# Designing a minibinder for the Cardiobacterium OsmC-like protein

The target was the OsmC-like protein from Cardiobacterium.

Target sequence: MPTIRVEHLGALRNCATRYDNQSSVVSDAPAGSGGKGEHFSPLDHFAAALAFCCLTQMAKKAAAQGIDNLAVSADVGKNMANDPLRVSEIIIDFHLSRTLDTGTRRIIETAARHCPVANSLSAELMQTMRFHYDI

Starting minibinder: NSEYDDANKILNALRRFLRRNGRMLNPEHLLELDIKDDDGDEEVLDKVARLIAEKYGISKDDFVRYARKEFGSDEALVKSIRAMNKTQ

A model of the two together, with the target as the first chain:
Amino acid sequence: MPTIRVEHLGALRNCATRYDNQSSVVSDAPAGSGGKGEHFSPLDHFAAALAFCCLTQMAKKAAAQGIDNLAVSADVGKNMANDPLRVSEIIIDFHLSRTLDTGTRRIIETAARHCPVANSLSAELMQTMRFHYDI
Amino acid sequence: NSEYDDANKILNALRRFLRRNGRMLNPEHLLELDIKDDDGDEEVLDKVARLIAEKYGISKDDFVRYARKEFGSDEALVKSIRAMNKTQ
Repeated sequence: MPTIRVEHLGALRNCATRYDNQSSVVSDAPAGSGGKGEHFSPLDHFAAALAFCCLTQMAKKAAAQGIDNLAVSADVGKNMANDPLRVSEIIIDFHLSRTLDTGTRRIIETAARHCPVANSLSAELMQTMRFHYDI
Repeated sequence: NSEYDDANKILNALRRFLRRNGRMLNPEHLLELDIKDDDGDEEVLDKVARLIAEKYGISKDDFVRYARKEFGSDEALVKSIRAMNKTQ
């Protein structure tokens, strides 16, 4: 059963809506590719999906350690390759509290690297994760 | 920082190698590595190769051959393994 409807709205802009709760996200082709460039590109959504999954798994593992509201943010970048045009690397810099102990740091870093999105990506796509304990 | 960059190189190489051999990397297995600061480079490589063979049933020689090719030198490979161990 499909769970998401995706529609082209014109001008290389698309909207995806969940059937069950009507939540939605929008994509634009980048301005350099003939789009409006005002929303996430499809590849921005692709890279963000990895970060979303990492944060969710990290937060779940932190909760199991007694940290119910893990303070974490991530800066996400991507590199491209050609022949064919594709994402070759997703780079995520996580920012976490300096007060987390060493055991918790190991647990949450492992959780980020073992999330369902990470497991679903091509093995040829490089996942580059860095963890900064600086908030 | 460059330590995470080094760790990411070997983690991505392991992900590729295992997938090509019909396996999927479980990073929790890597927590079992007991690499000591005074281990020599050959011991470090052997410890990882043994873990891969134990957890995934792939020969140590196949892993070592692949890893050496990916990194170009034992020095680069072992540097990445040590970084991975510190960040796992």

All structures and binding outcomes described here were computed, not measured.

## The first helix and the start of the second

The first mutant combined Arg19Glu and Pro27Ala. Binder Arg19 had hydrogen-bonded to the backbone of target Leu121 and rested on Ala123, while Pro27 lay against target Arg113 and His114. Computed binding went down, so the starting design remained the template. No reliable pose emerged, and either the charge reversal or the lost proline ring could have been responsible.

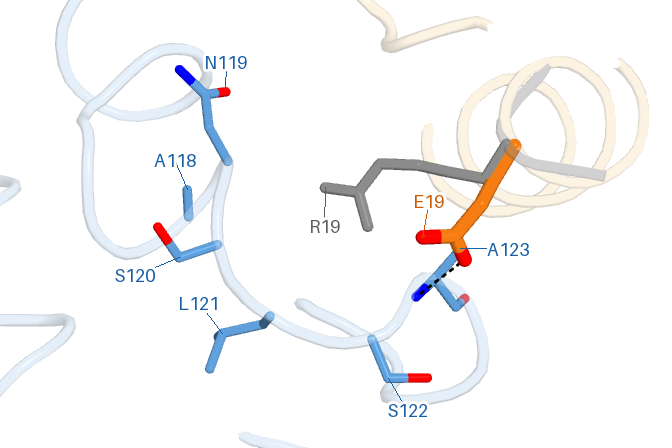
Arg19Glu near target Leu121 and Ala123, with the old side chain in gray, the new one in orange and target residues in blue. Here and below, any dashes link polar atoms that lie close in one sampled model; only those that persist from model to model count as bonds in the text.

Leu11Tyr replaced a first-helix leucine that leaned on target Arg113. Predicted affinity was much higher, and this mutant became the template. Tyrosine kept the same partner, but its aromatic face probably suited arginine's flat, charged end better than leucine had.

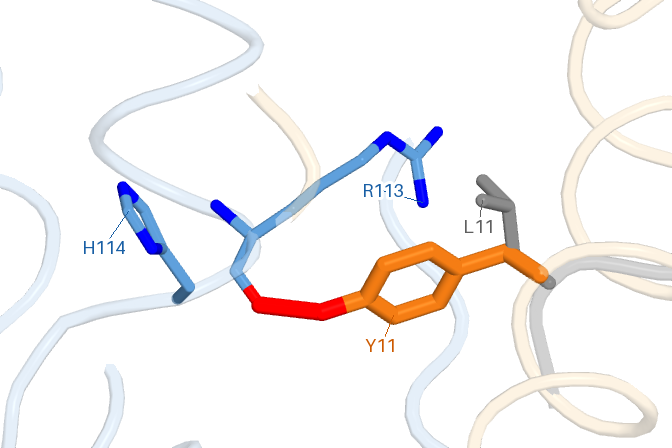
Leu11Tyr beside target Arg113 and His114.

Arg16Gln changed a side chain lying against target Ala123 and Glu124. It was predicted to impair binding and was dropped. Glutamine hydrogen-bonded to Glu124 but lost Ala123, and the new bond may not have made up for removing a positive charge near an acid.

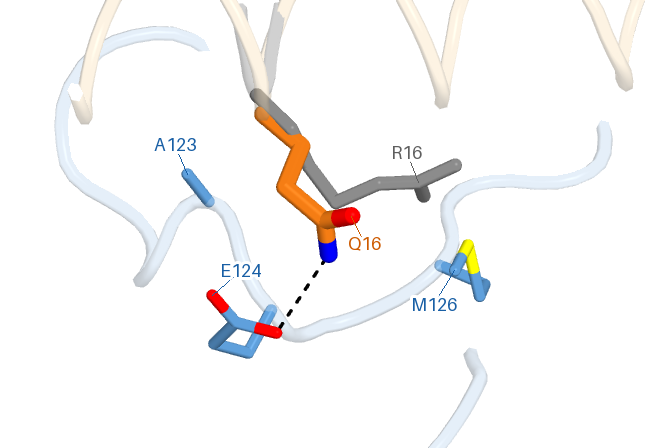
Arg16Gln with target Ala123, Glu124 and Met126.

In the second helix, Glu28Gln altered a residue that only grazed target Lys61 and Thr110. Computed binding went down. Glutamine settled against Thr110, but being neutral, it presumably gave up an attraction to Lys61.

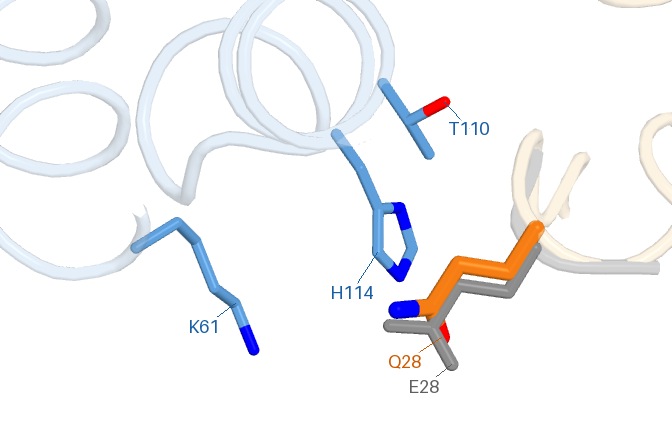
Glu28Gln near target Lys61 and Thr110.

Arg15Phe put a ring where the binder's arginine had rested on target Gln127. Predicted affinity was far lower, and the binder could not be placed with confidence. A rigid, nonpolar group may have fitted poorly beside this polar strand residue.

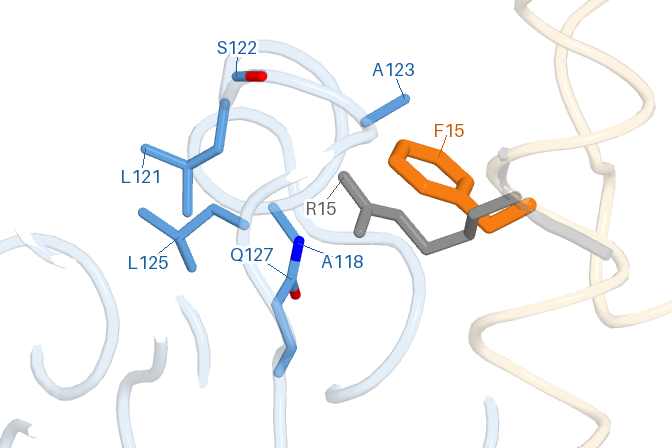
Arg15Phe, overlaid on the template's pose, near target Leu121, Leu125 and Gln127.

Arg19Ile and Pro27Leu were made together. In the template, Arg19 touched target Ala123 and bonded to the backbone of Asn119 and Leu121, and Pro27 still met target Arg113 and His114. The pair was predicted to impair binding severely, leaving no trustworthy pose. Isoleucine's side chain could not have supplied those hydrogen bonds, though its effect could not be separated from the leucine's.

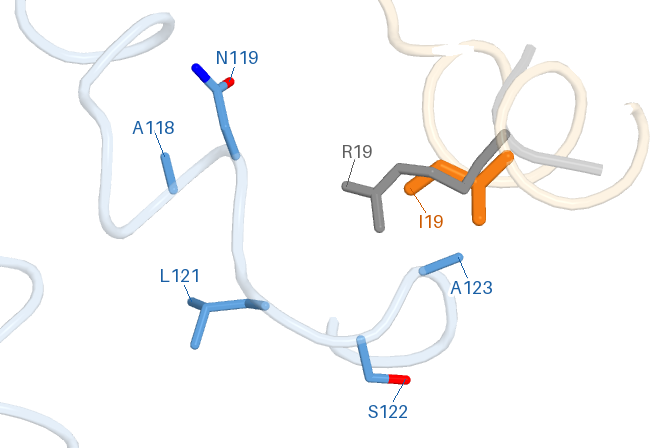
Arg19Ile facing target Asn119, Leu121 and Ala123.

## The C-terminal tail and the first helix

Gln88Phe changed the binder's C-terminal residue, whose backbone hydrogen-bonded to target Arg106. Computed binding fell sharply. The ring lay against target Arg113 instead, and although binder Arg15 and Pro27 gained contacts, Asn8 lost its bond to Arg113 and Tyr4 its packing against target Glu109. The phenylalanine may have disturbed the arrangement around Arg113.

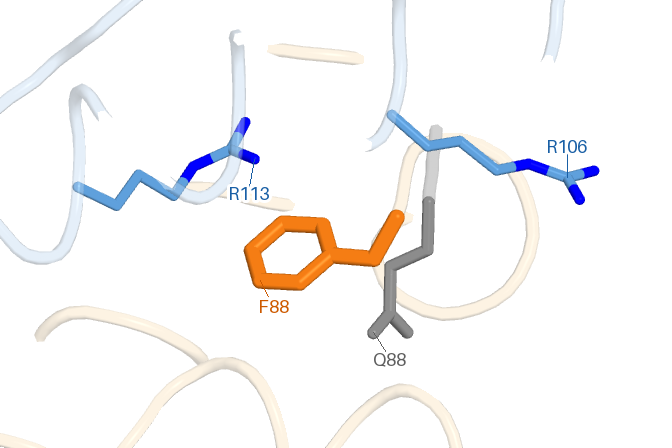
Gln88Phe with target Arg106 and Arg113.

Tyr11Asp exchanged the ring on target Arg113 for a short acid. Predicted affinity was much lower, with no dependable pose. Despite its complementary charge, aspartate probably offered too little surface: the ranking of tyrosine, then leucine, then aspartate suggested that this position needed to cover the arginine.

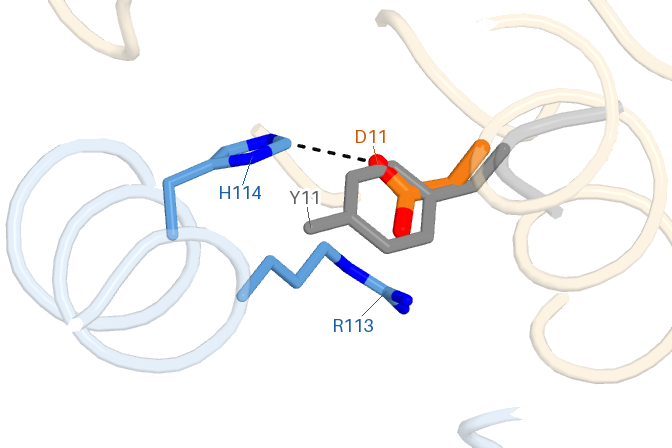
Tyr11Asp beside target Arg113 and His114.

The next mutant paired Ile10Phe with Thr87Lys. Binder Ile10 had no lasting contact with the target, and Thr87, in the tail, only brushed target Glu109. Computed binding went up, and both mutations entered the template.

Phe10 still made no consistent contact, while Lys87 lay against target Arg106. Binder Arg15 left Gln127, but Asn26, Glu28 and Leu31 gained, respectively, a hydrogen bond to target His114, a salt bridge to Lys61 and packing on Arg106. The second helix may have seated better, though neither mutation could be credited alone.

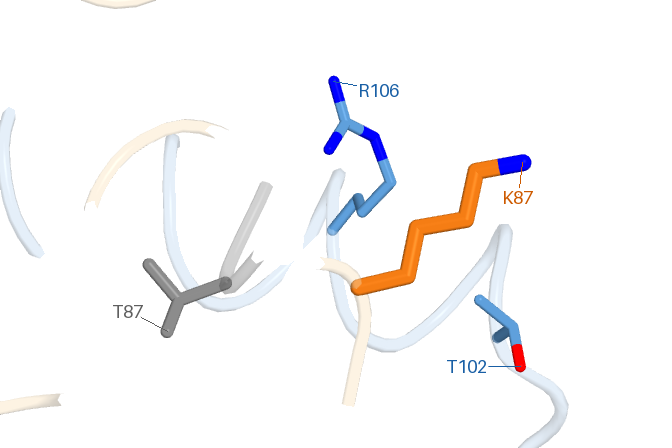
Thr87Lys near target Thr102 and Arg106, with the previous binder overlaid on the new pose.

Asn8Asp added a charge to a residue that hydrogen-bonded to target Arg113 and the Met129 backbone, and nestled against Thr128 and Met129. The mutation was predicted to impair binding greatly, and no convincing complex formed. Aspartate has nearly the same shape but lacks the amide hydrogen donor, which the exposed strand backbone probably required.

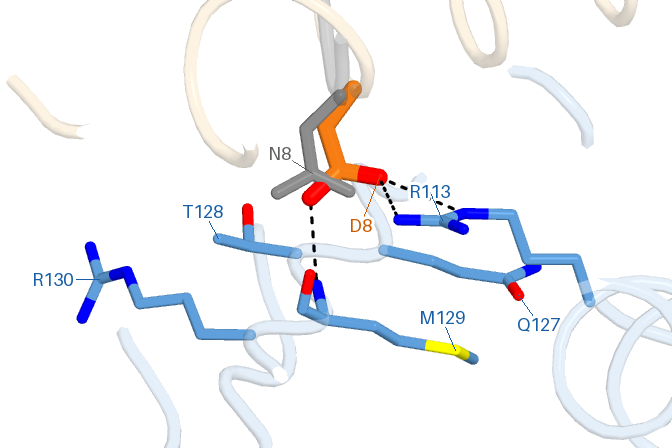
Asn8Asp with target Arg113, Thr128 and Met129.

## Contacts with the target's helices and strand edge

Leu31Gln made a second-helix residue polar where it had lain across target Arg106 and Thr110. Predicted affinity was lower. Glutamine held no stable contact, and despite some new packing elsewhere, binder Asn26 lost target His114 and Asn8 its bond to Arg113. Leucine's nonpolar surface had probably steadied this helix on the target.

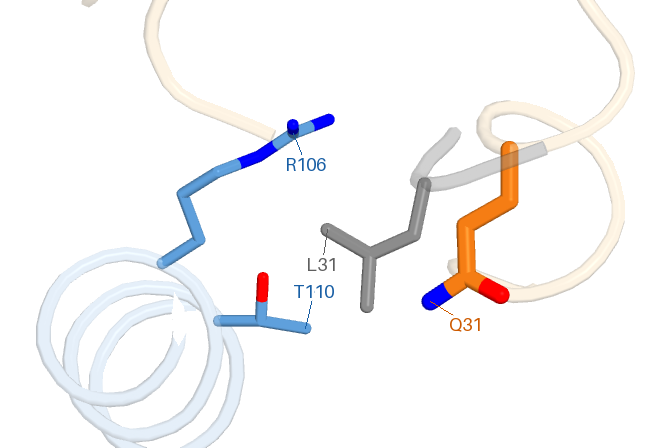
Leu31Gln opposite target Arg106 and Thr110.

Asn12His altered a residue that touched target Met126 and hydrogen-bonded to the Gln127 backbone. Computed binding went down steeply. Histidine packed against Glu124 and Met126 without that bond, and binder Lys87 left target Arg106. Binder Arg16 gained a salt bridge to Glu124, but this apparently did not replace a small amide matched to the strand edge.

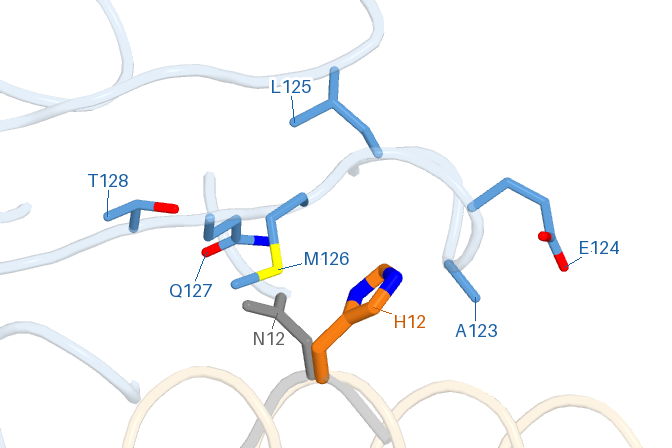
Asn12His beside target Glu124, Met126 and Gln127.

Asn8Asp was then combined with Leu31Arg, replacing both the amide bonded to target Arg113 and Met129 and the leucine on target Arg106 and Thr110. Predicted affinity was far lower, with no reliable placement. Asn8Asp had done as much by itself, so little could be learned about Arg31.

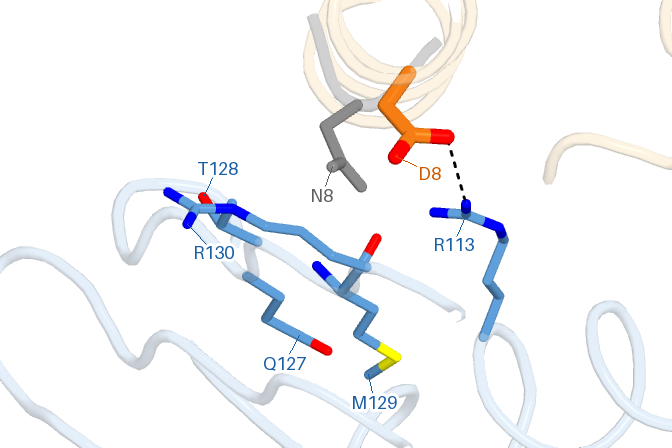
Asn8Asp in the double mutant, near target Arg113 and Met129.

Met24Phe, in the loop between the binder's first two helices, changed a side chain resting on target Asn119. It was predicted to improve binding and was carried into the template. Phenylalanine kept that contact, binder Arg19 also packed on Asn119, and Arg15 returned to target Gln127, although Leu31 lost Arg106. A flat, rigid ring may have covered the asparagine better than flexible methionine.

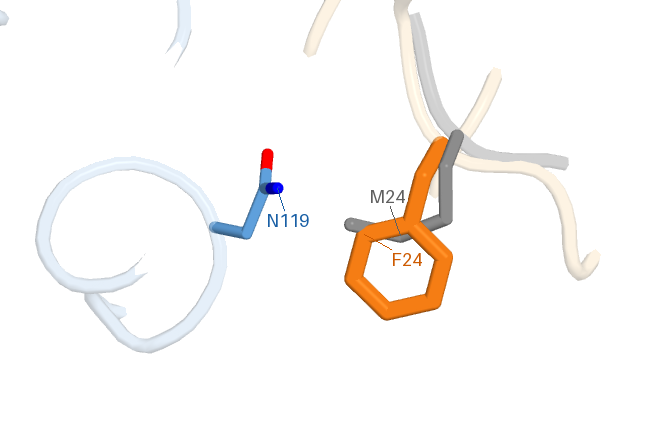
Met24Phe against target Asn119.

## The second helix and the region around target Glu124

Glu28His was paired with Gln88Met. Binder Glu28 had a salt bridge to target Lys61 and touched Thr110, whereas Gln88 now only skimmed target Thr102, Arg105 and Glu109. Computed binding dropped markedly. Histidine kept Thr110 without the salt bridge, and methionine hardly reached Arg106. Among other shifts, binder Asn26 lost its bond to target His114. Removing the acid was a plausible cause, as with Glu28Gln, but Met88 may also have contributed.

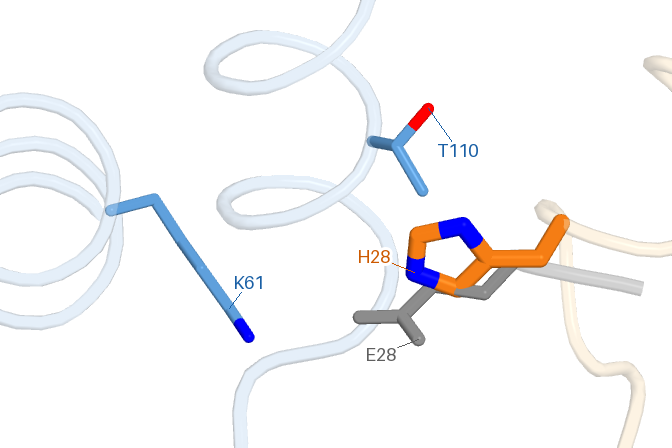
Glu28His with target Lys61 and Thr110.

Leu31Val shortened the side chain that sat on target Thr110. Predicted affinity was much lower. Valine just grazed Arg106, and although new contacts appeared, the binder lost the bond from Asn26 to target His114, Pro27's packing on Arg113 and Glu28's salt bridge. Nonpolar character alone seemed insufficient; leucine's reach and shape probably mattered too.

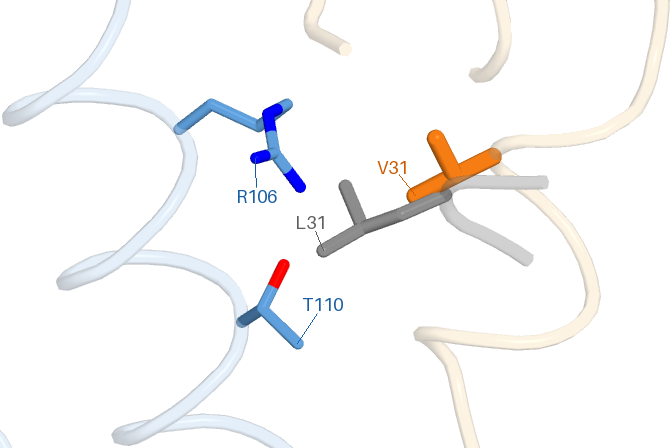
Leu31Val near target Arg106 and Thr110.

Arg16Glu reversed the charge of the residue lying on target Ala123 and Glu124. It was predicted to impair binding badly and gave no credible pose. Repulsion from Glu124 was the likely reason.

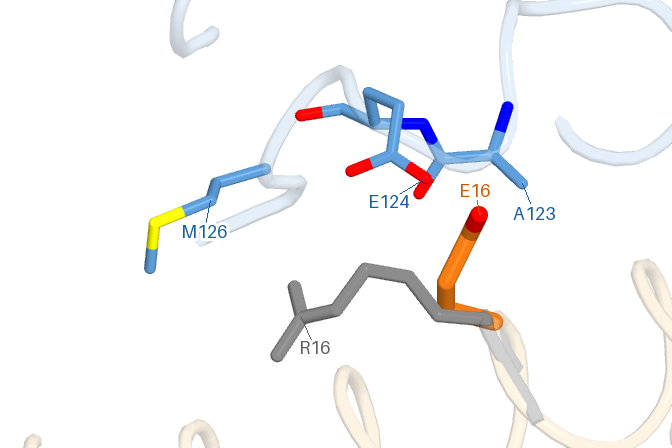
Arg16Glu, overlaid on the template's pose, near target Ala123 and Glu124.

Pro27Gly removed the ring that fitted against target Arg113 and His114. Computed binding went far down. Glycine made only glancing contact with Thr110 and His114, and binder Asn26 came away from His114, while Tyr11 and Leu25 packed on it instead. Proline had probably supplied both contact surface and rigidity at the start of the helix.

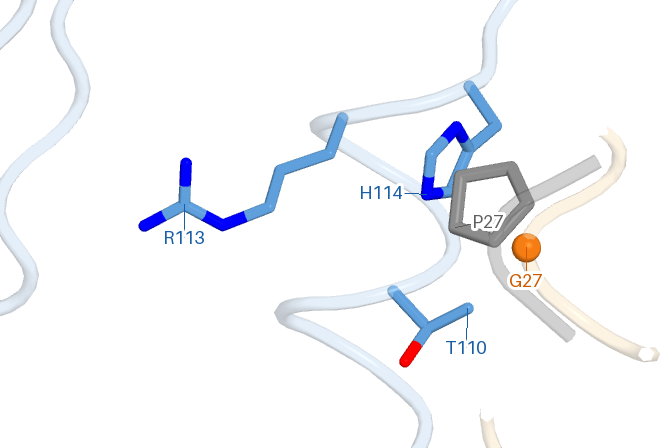
Pro27Gly with target Thr110, Arg113 and His114.

Arg16Gln was tested again in the updated template, where the arginine still touched target Ala123 and Glu124. Predicted affinity was considerably lower. This time glutamine packed on Ala123 and bonded to its backbone but lost Glu124, and binder Leu31 left target Thr110. Every replacement at position 16 was consistent with a preference for a long, positive side chain.

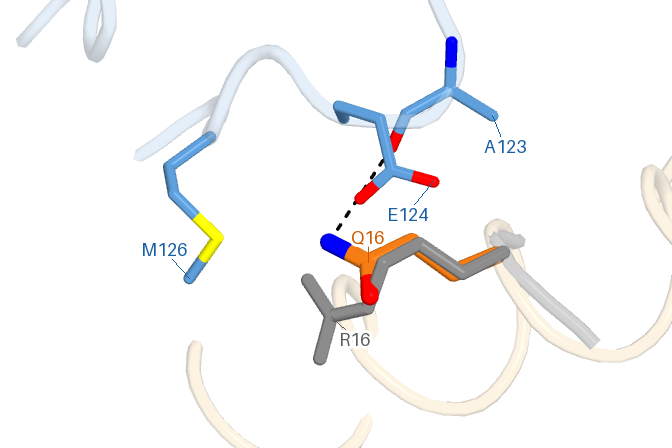
Arg16Gln in the updated template, beside target Ala123 and Glu124.

## The resulting interface

The best design carried Ile10Phe, Leu11Tyr, Met24Phe and Thr87Lys. Its predicted affinity was much higher than the starting design's, and its interface was modelled with confidence.

Final sequence: NSEYDDANKFYNALRRFLRRNGRFLNPEHLLELDIKDDDGDEEVLDKVARLIAEKYGISKDDFVRYARKEFGSDEALVKSIRAMNKKQ

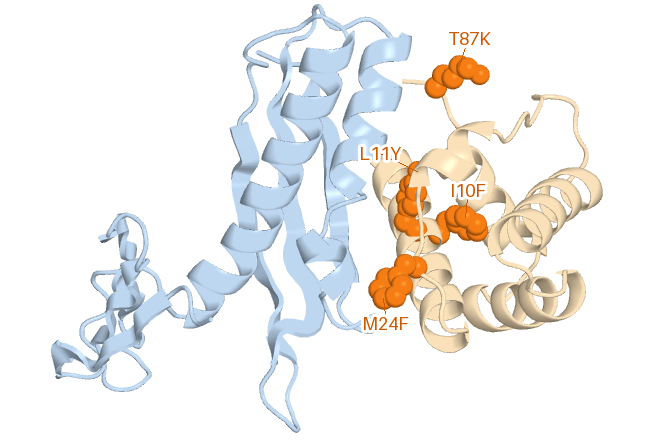
The final complex, with the target in pale blue, the binder in pale orange and the side chains that differ from the start as orange spheres.

Along the binder's first helix, the predictions favored asparagines at 8 and 12 to bond with the target's strand backbone, tyrosine at 11 over target Arg113, and arginines at 15 and 16 beside target Gln127 and Glu124. Binder Arg19 bonded to the backbone of target Ala118, Asn119 and Leu121, but was only changed together with Pro27. Binder Tyr4, Asp5 and Arg20 made polar contacts with target Glu109, Arg130 and Glu124, respectively, and went untested.

Beyond that helix, the predictions favored phenylalanine at 24 on target Asn119, proline at 27 against Arg113 and His114, glutamate at 28 facing Lys61, and leucine at 31 on Thr110. Phe10 and Lys87 were supported only as a pair. The predictions argued against acids at 8, 11 and 16, bulky rings at 12, 15 and 88, glycine at 27, loss of the charge at 28, and a shorter or polar side chain at 31.